Tuning a nanobody against a DUF371 protein

The surface this binder covers is a patch where the two ends of the target chain meet, with a helix near the C-terminus lying beside an N-terminal loop and strand. The target is a DUF371 domain-containing protein from Thermofilaceae, and the binder is a nanobody of 124 residues. All the structures and outcomes here come from computer predictions, not from experiments.

Target sequence: MQSIVAVEKLKAFGHPNVKAFHATTLEITRDNDLTPRGDCILAVSATKAAFDLSNDLKDSLRRGDWLVMILAIPGTNLYDYVIARGSCNLTFTDRRSLVVRKSDYIDGRTIAVKSTKAAKDIKREIISMLRNPYVQLDVILITMSSQIELNDSIIRLLLAKFL

Starting nanobody: EVQLVESGGGLVRAGGSLRLSCAASLRGVTDGSFEMGWFRQDPGKEREFVAAILWLLNYKSYPDSVKGRFTISKDNARNAVYLQMNNLKPEDTAVYYCAVDLLVRPDYSLFQYWGQGTQVTVSS

The predicted pose of the binder on its target:
Amino acid sequence: MQSIVAVEKLKAFGHPNVKAFHATTLEITRDNDLTPRGDCILAVSATKAAFDLSNDLKDSLRRGDWLVMILAIPGTNLYDYVIARGSCNLTFTDRRSLVVRKSDYIDGRTIAVKSTKAAKDIKREIISMLRNPYVQLDVILITMSSQIELNDSIIRLLLAKFL
Amino acid sequence: EVQLVESGGGLVRAGGSLRLSCAASLRGVTDGSFEMGWFRQDPGKEREFVAAILWLLNYKSYPDSVKGRFTISKDNARNAVYLQMNNLKPEDTAVYYCAVDLLVRPDYSLFQYWGQGTQVTVSS
């Protein structure tokens, strides 16, 4: 039986310097500025960083629950999703950013590890739109107590329910 | 075609418990991509969301007014949804409706199909 544990929503926005070429890391930041060196950053001016996530979401991820991160652009049919794992070592101490990593490395920004996707793996059509600072990115963070088979039907169901 | 039949309403003293049941006929719905829920309504007021379950993913939602006191559950074998209501208060008095949304939308006011309702009365 599939079992959602926690759901959290946040928003962020595009920036002209969004490149999203980083091979192992994906980042969303509360900062409103982005230099060309920030090649893991998908979006800026986020409403939440790792520190700001709800206690329910943090507790779920600290138990090692699965994370599904859904990325969607309002007013379009464009979406992508990332699957990752929590870890008992997650601290959620960073107040500027949240990060998902393909590796097991954890710092204060890291919210999940063993990710299926990093910045370079996100659909380029989405990245292209996120070079416009007026484009909003909706981010849904969903934790699950067991891995489920995710497909486009399930992701559309989650989008329909939570956005 | 969707048909919903509620049962389990009645009169109960404050602090008591009731369990509502809803038998569902969900012809043509095979993949669990729907949401079922419970709503309540006093005369002259808008219907109030009480509980919902996103069927396939077993995700349960409650407003703060009932959280911790009410529990929604499902029985896949019987195509049924239940509402366990504990620690009932006089303000819980209402007609309770079972409902289904086949489109799964965030707005509970958009649920498509409704049962006939069952009266719950909580005496002080």

Numbering runs sequentially along each chain, without an antibody scheme. Each variant is made from the working design, the best so far, and compared with it.

At the start, all three of the binder's CDR loops reach the target. E35 in CDR1 forms a salt bridge with target K161. In CDR2, L54, L56 and L57 lie against the helix, with L57 and Y59 also reaching the N-terminal segment. In CDR3, V104 rests on the helix and Y108 hydrogen bonds to K161.

L54S with L57I in the binder is predicted to give much looser binding than the working design. L54 normally rests against target K161, and L57 against Q2, I4 and L158, but the variant has no reliable docked structure. Serine gives up hydrophobic surface and isoleucine branches closer to the backbone, so either could spoil the fit.

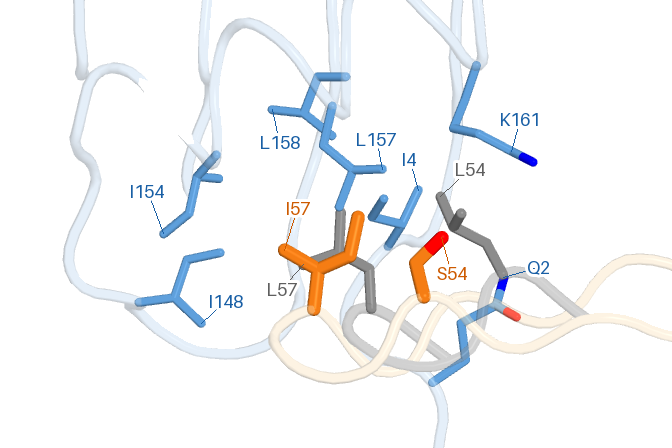
L54S and L57I near target I4, L158 and K161, with old side chains in gray, new ones in orange and target residues in blue. Dashes in these pictures mark polar contacts in a single prediction; the text goes by what most predictions agree on, which may be fewer bonds.

For the variant with E35Q and L57K, predicted affinity is far lower. The model cannot place it with confidence. Glutamine lacks the charge that pairs with target K161, while lysine brings a charge to the greasy spot by I4 and L158. Both are plausible costs.

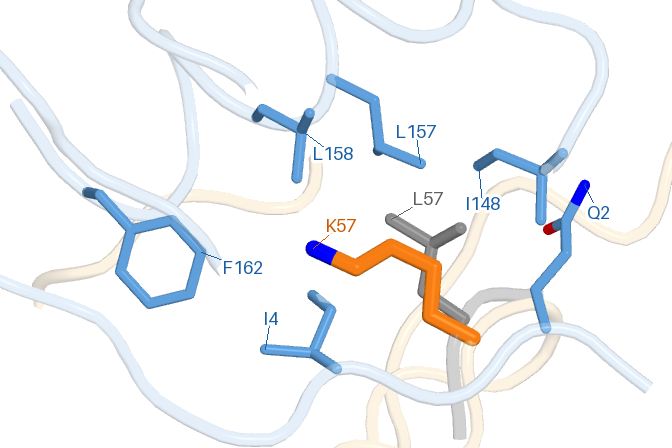
L57K near target I4, L158 and F162, with the variant laid onto the earlier design's pose.

Predicted binding by the L54F and L56F variant trails far behind the working design. The two leucines lie against target K161 and L157 respectively. With rings in their place no dependable pose emerges, perhaps for lack of room beside the helix.

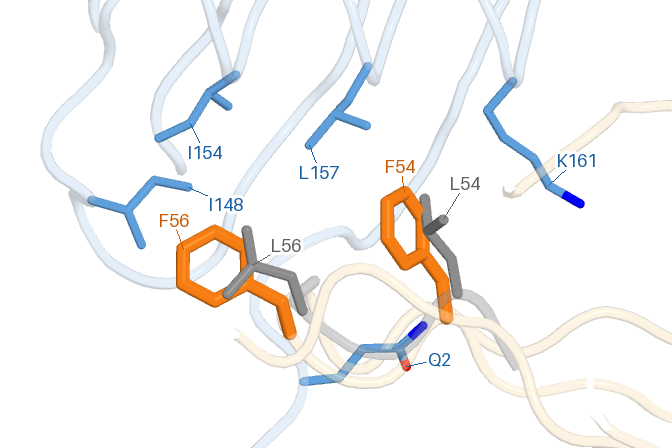
L54F and L56F beside target I154, L157 and K161.

S33K, L56I and K60R together produce tighter predicted binding. Where S33 only grazes target L157, K33 lies along it and hydrogen bonds to S153, as suits a long carbon chain with a polar tip. Position 56 shifts from target L157 to I154, and 60 has no lasting contact before or after. The credit cannot be divided, and all three enter the working design.

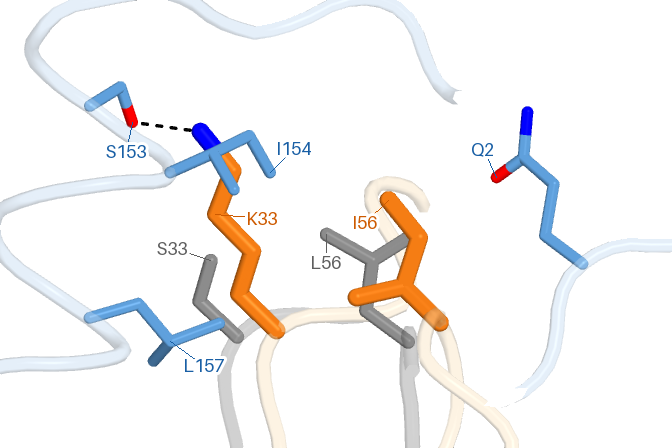
S33K and L56I by target S153, I154 and L157.

With I56F, P106K and S109N, modelled affinity is far lower, and the docking becomes uncertain. I56 has been resting on target I154, whereas in CDR3, P106 only skims A160 and K161 and S109 makes no regular contact. This is another setback involving phenylalanine at 56, though again it has company.

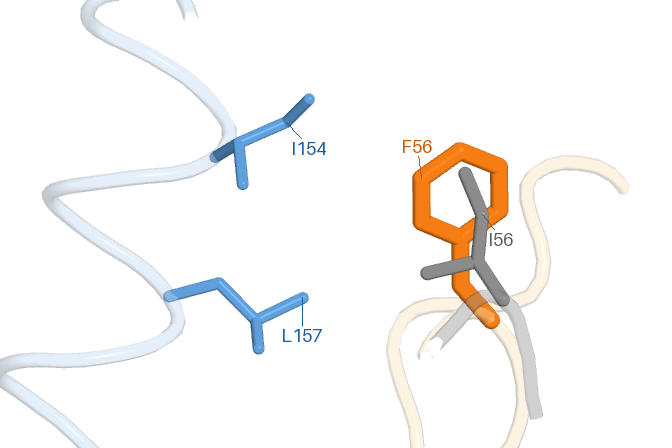
I56F next to target I154 and L157.

Predicted binding by the P106K variant resembles that of the working design. The lysine gains a backbone hydrogen bond with target A160 and a bond to the backbone of L163, and binder L54 settles against L157. But it also puts a positive charge near target K9, which may cancel the gains. P106 stays, and this substitution alone seems unlikely to explain the previous drop.

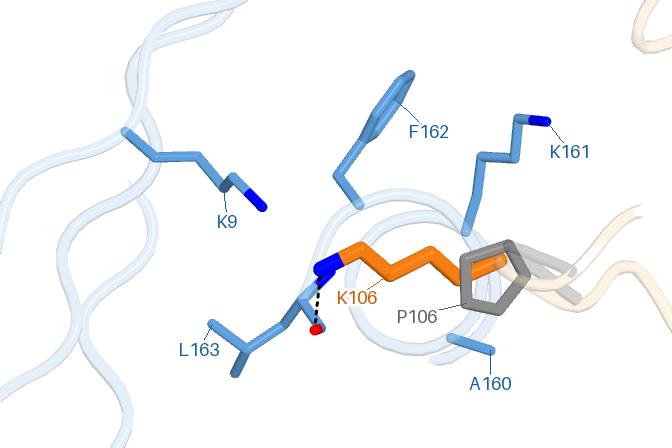
P106K among target K9, A160, K161 and L163.

L57I, N58Y and V104G are expected to loosen binding greatly. No trustworthy pose is found. Glycine removes the side chain that covers target L157 and K161, isoleucine reshapes the contact with I4 and L158, and tyrosine adds bulk where N58 just brushes the N-terminus. Any of these might be responsible.

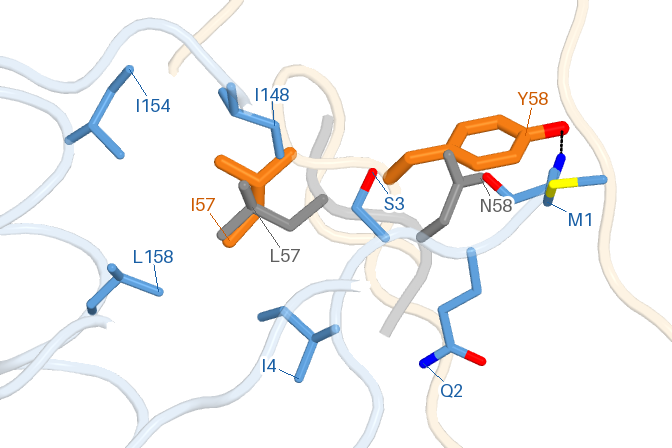
L57I and N58Y near target Q2, S3, I4 and L158.

For N58E, R60M and V104S, computed affinity is much lower, again without a credible complex. Positions 58 and 60 have little direct contact to lose. That casts some suspicion on the small, polar serine, which replaces a valine lying against target L157 and K161.

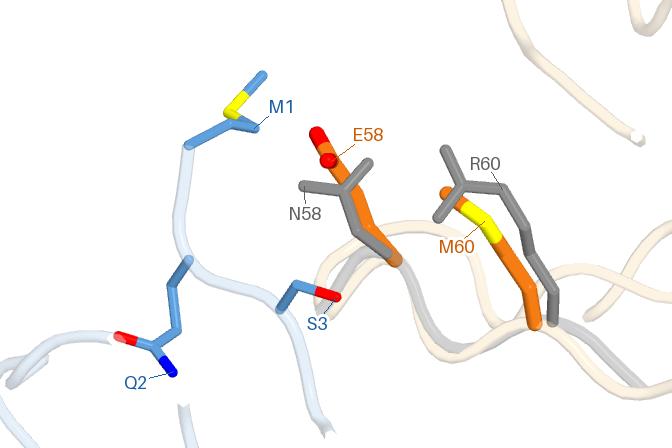
N58E and R60M with target M1, Q2 and S3.

Modelled binding by the K33S, I56L and R105S variant is about level with the working design, which is kept. Restoring S33 and L56 loses the hydrogen bond to target S153 and weakens the contacts with L157 and I154. Position 105 stays at the fringe of A160 and K161, while binder P106 moves against K161. Something may be compensating, or the contacts of K33 and I56 may matter less than they appear to.

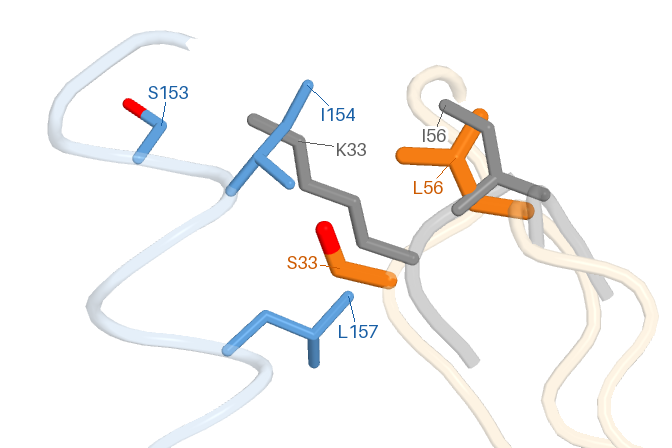
K33S and I56L by target S153, I154 and L157.

L54F, I56F and V104L produce far weaker predicted binding. All three add bulk along the target helix around I154, L157 and K161. Crowding is a reasonable guess, but there is no reliable structure to confirm it.

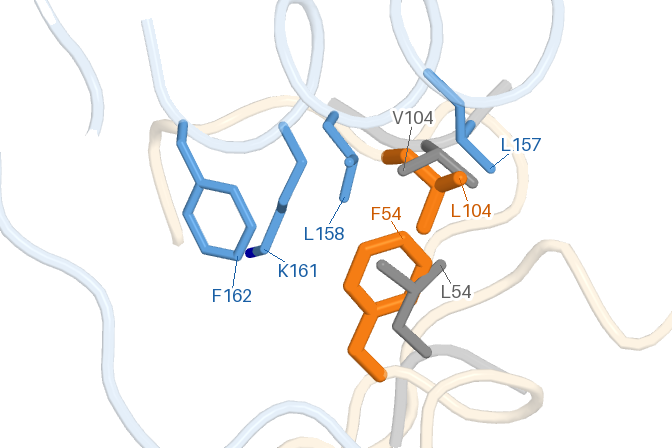
L54F and V104L near target L157, L158, K161 and F162.

With Y59N and R60F, expected affinity is far lower, and the binder has no convincing placement. The Y59 ring spans target I4, V7 and F162, a hydrophobic patch that asparagine is too small and polar to cover. Since R60 has no persistent contact, Y59N is the likelier cause.

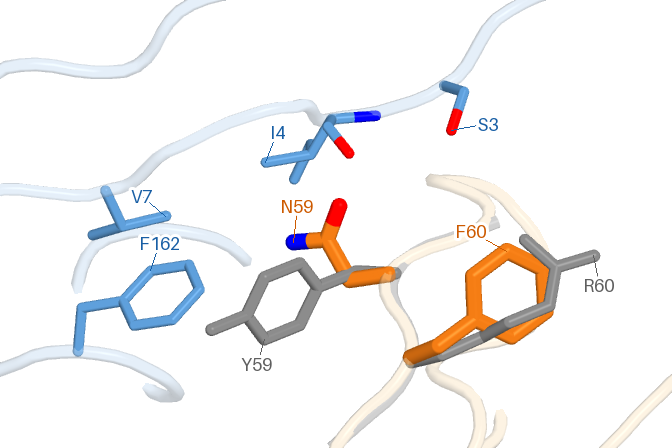
Y59N and R60F near target I4, V7 and F162, with the variant laid onto the earlier design's pose.

Predicted binding by the Y59I, R105L and P106W variant falls far short of the working design. Its pose is also unresolved. Isoleucine is hydrophobic but may lack the ring's reach across target I4, V7 and F162. The two CDR3 substitutions, at the edge of A160 and K161, could contribute too.

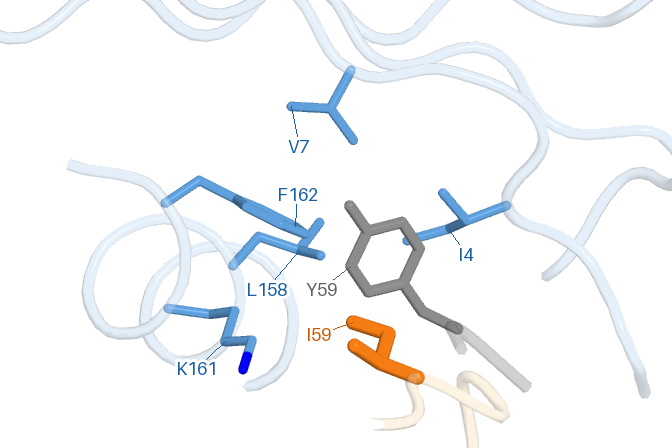
Y59I facing target I4, V7 and F162.

L57N with Y108R gives much looser modelled binding, with no dependable docking. Asparagine puts a polar group against target I4 and L158. Arginine replaces a hydrogen bond partner of K161 with a like charge, so both substitutions look chemically ill-suited.

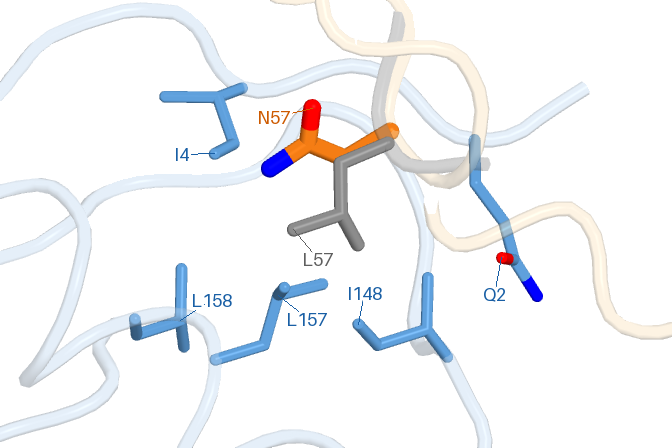
L57N near target I4 and L158, with the variant laid onto the earlier design's pose.

For V104P, predicted affinity is higher. Proline keeps the contact with target L157 and gives up valine's contact with K161, while binder L54 and P106 close in on L157 and K161 respectively. Its ring may hold CDR3 in a helpful shape while staying compact and nonpolar. This lone substitution joins the working design.

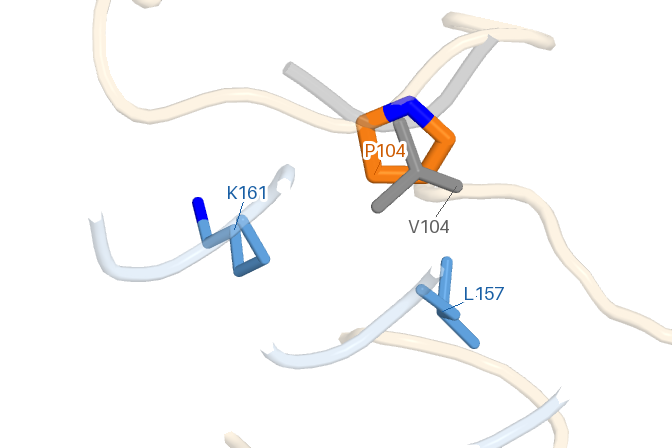
V104P beside target L157 and K161.

Computed binding by the V29I and F34Y variant matches that of the working design. Neither CDR1 position engages the target consistently, before or after. Binder N58 loses a contact with target S3 at no evident cost, and the pair is not kept.

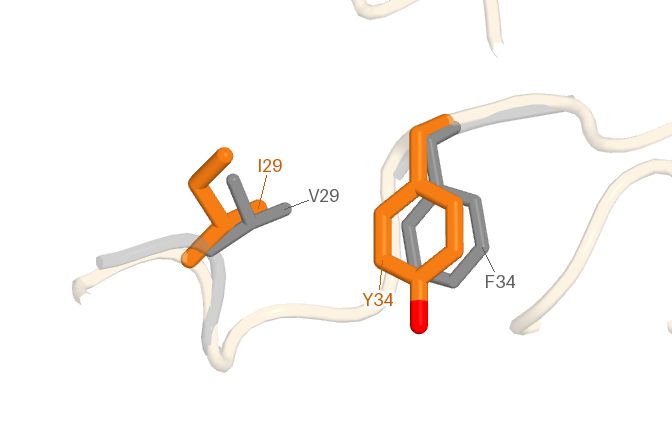
V29I and F34Y, with no target residue close enough to be drawn.

L103S produces roughly equivalent predicted binding. Although it neighbors P104 in CDR3, neither leucine nor serine holds a contact with the target, which probably explains the tolerance. L103 stays.

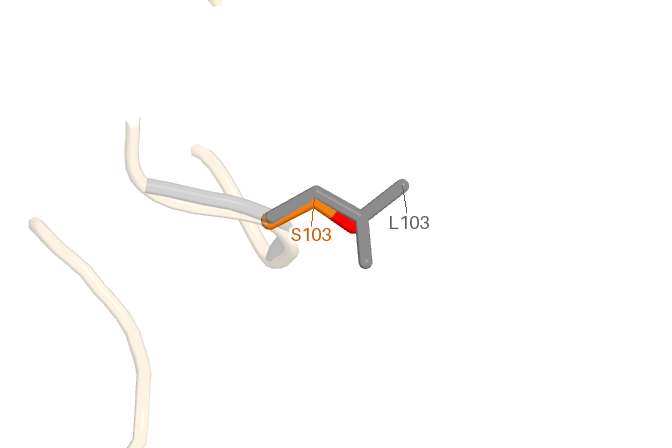
L103S, with no target residue near enough to show.

With I56L and P106E, modelled affinity is higher. E106 forms a salt bridge with target K9, makes a backbone hydrogen bond with K161, and lies against K161 and F162. Meanwhile L56 only grazes I154, and binder L54 loses its contact with L157. Glutamate is the likely source of the gain, since it attracts the K9 that lysine would repel, although it is not tested alone. Both substitutions are carried forward.

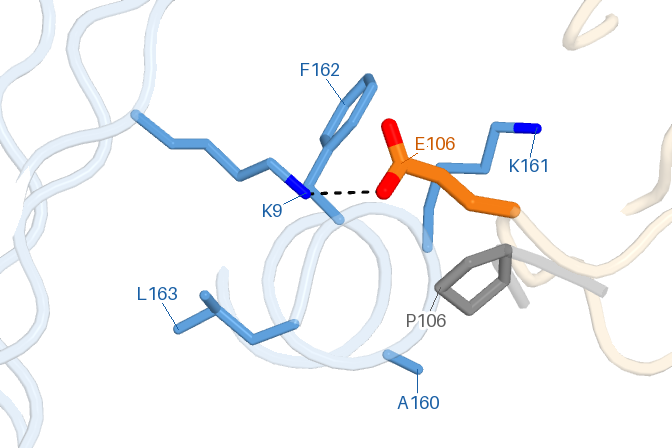
P106E among target K9, K161 and F162.

Predicted binding by the E35I, L56Q and P104H variant lags far behind the working design. The binder adopts a different pose. I35 meets target L157 and the salt bridge to K161 is gone, while Q56 has no stable contact. H104 has a backbone hydrogen bond to K161 but loses proline's contact with L157. With the whole binder shifted, no single cause stands out.

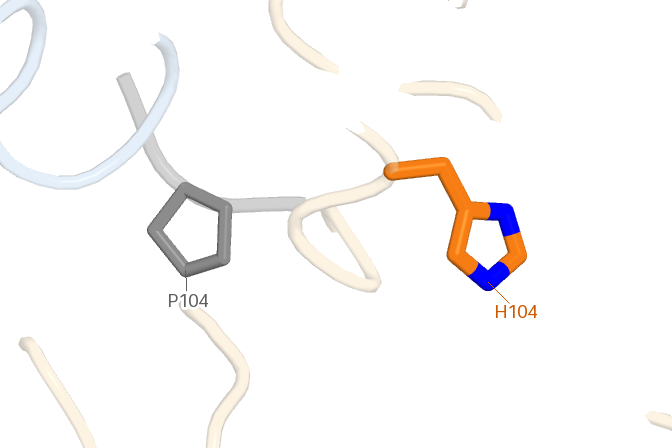
P104H, with the old binder laid onto the new pose and no target residue close enough to be drawn.

The best design overall is the one made by I56L and P106E. It differs from the start by S33K, K60R, V104P and P106E, with position 56 back at leucine. It is predicted to bind far better than the starting nanobody, and its modelled interface is confident.

Final nanobody: EVQLVESGGGLVRAGGSLRLSCAASLRGVTDGKFEMGWFRQDPGKEREFVAAILWLLNYRSYPDSVKGRFTISKDNARNAVYLQMNNLKPEDTAVYYCAVDLLPREDYSLFQYWGQGTQVTVSS

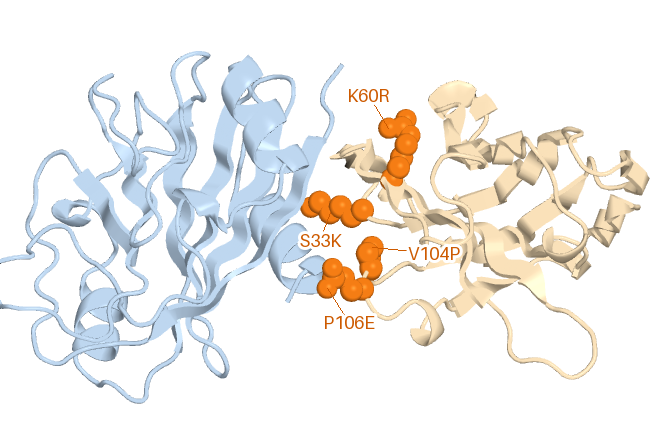
The final complex, with the target in pale blue, the binder in pale orange and side chains that differ from the start as orange spheres.

The predictions favor a binder that covers this target's hydrophobic patch and complements the lysines beside it. Target K161 is the polar hub, taking a salt bridge from binder E35, a hydrogen bond from Y108, and bonds from the backbone of positions 104 to 106. An acidic side chain at 106 also reaches target K9. For the hydrophobic patch, the models prefer leucine at 57 against I4 and L158, tyrosine at 59 across I4, V7 and F162, and a compact proline at 104 on L157. Binder K33 adds contact with S153 and L157, though its value is less certain, and positions 29, 34 and 103 tolerate the substitutions tried.

The predictions disfavor aromatic bulk at 54 and 56, losing the negative charge at 35, and replacing L57 or Y59, even with isoleucine. Glycine, serine, leucine and histidine at 104, and arginine at 108, also appear only in variants with much weaker predicted binding. These warnings all come from combined substitutions, so they are firmest where the same position turns up repeatedly.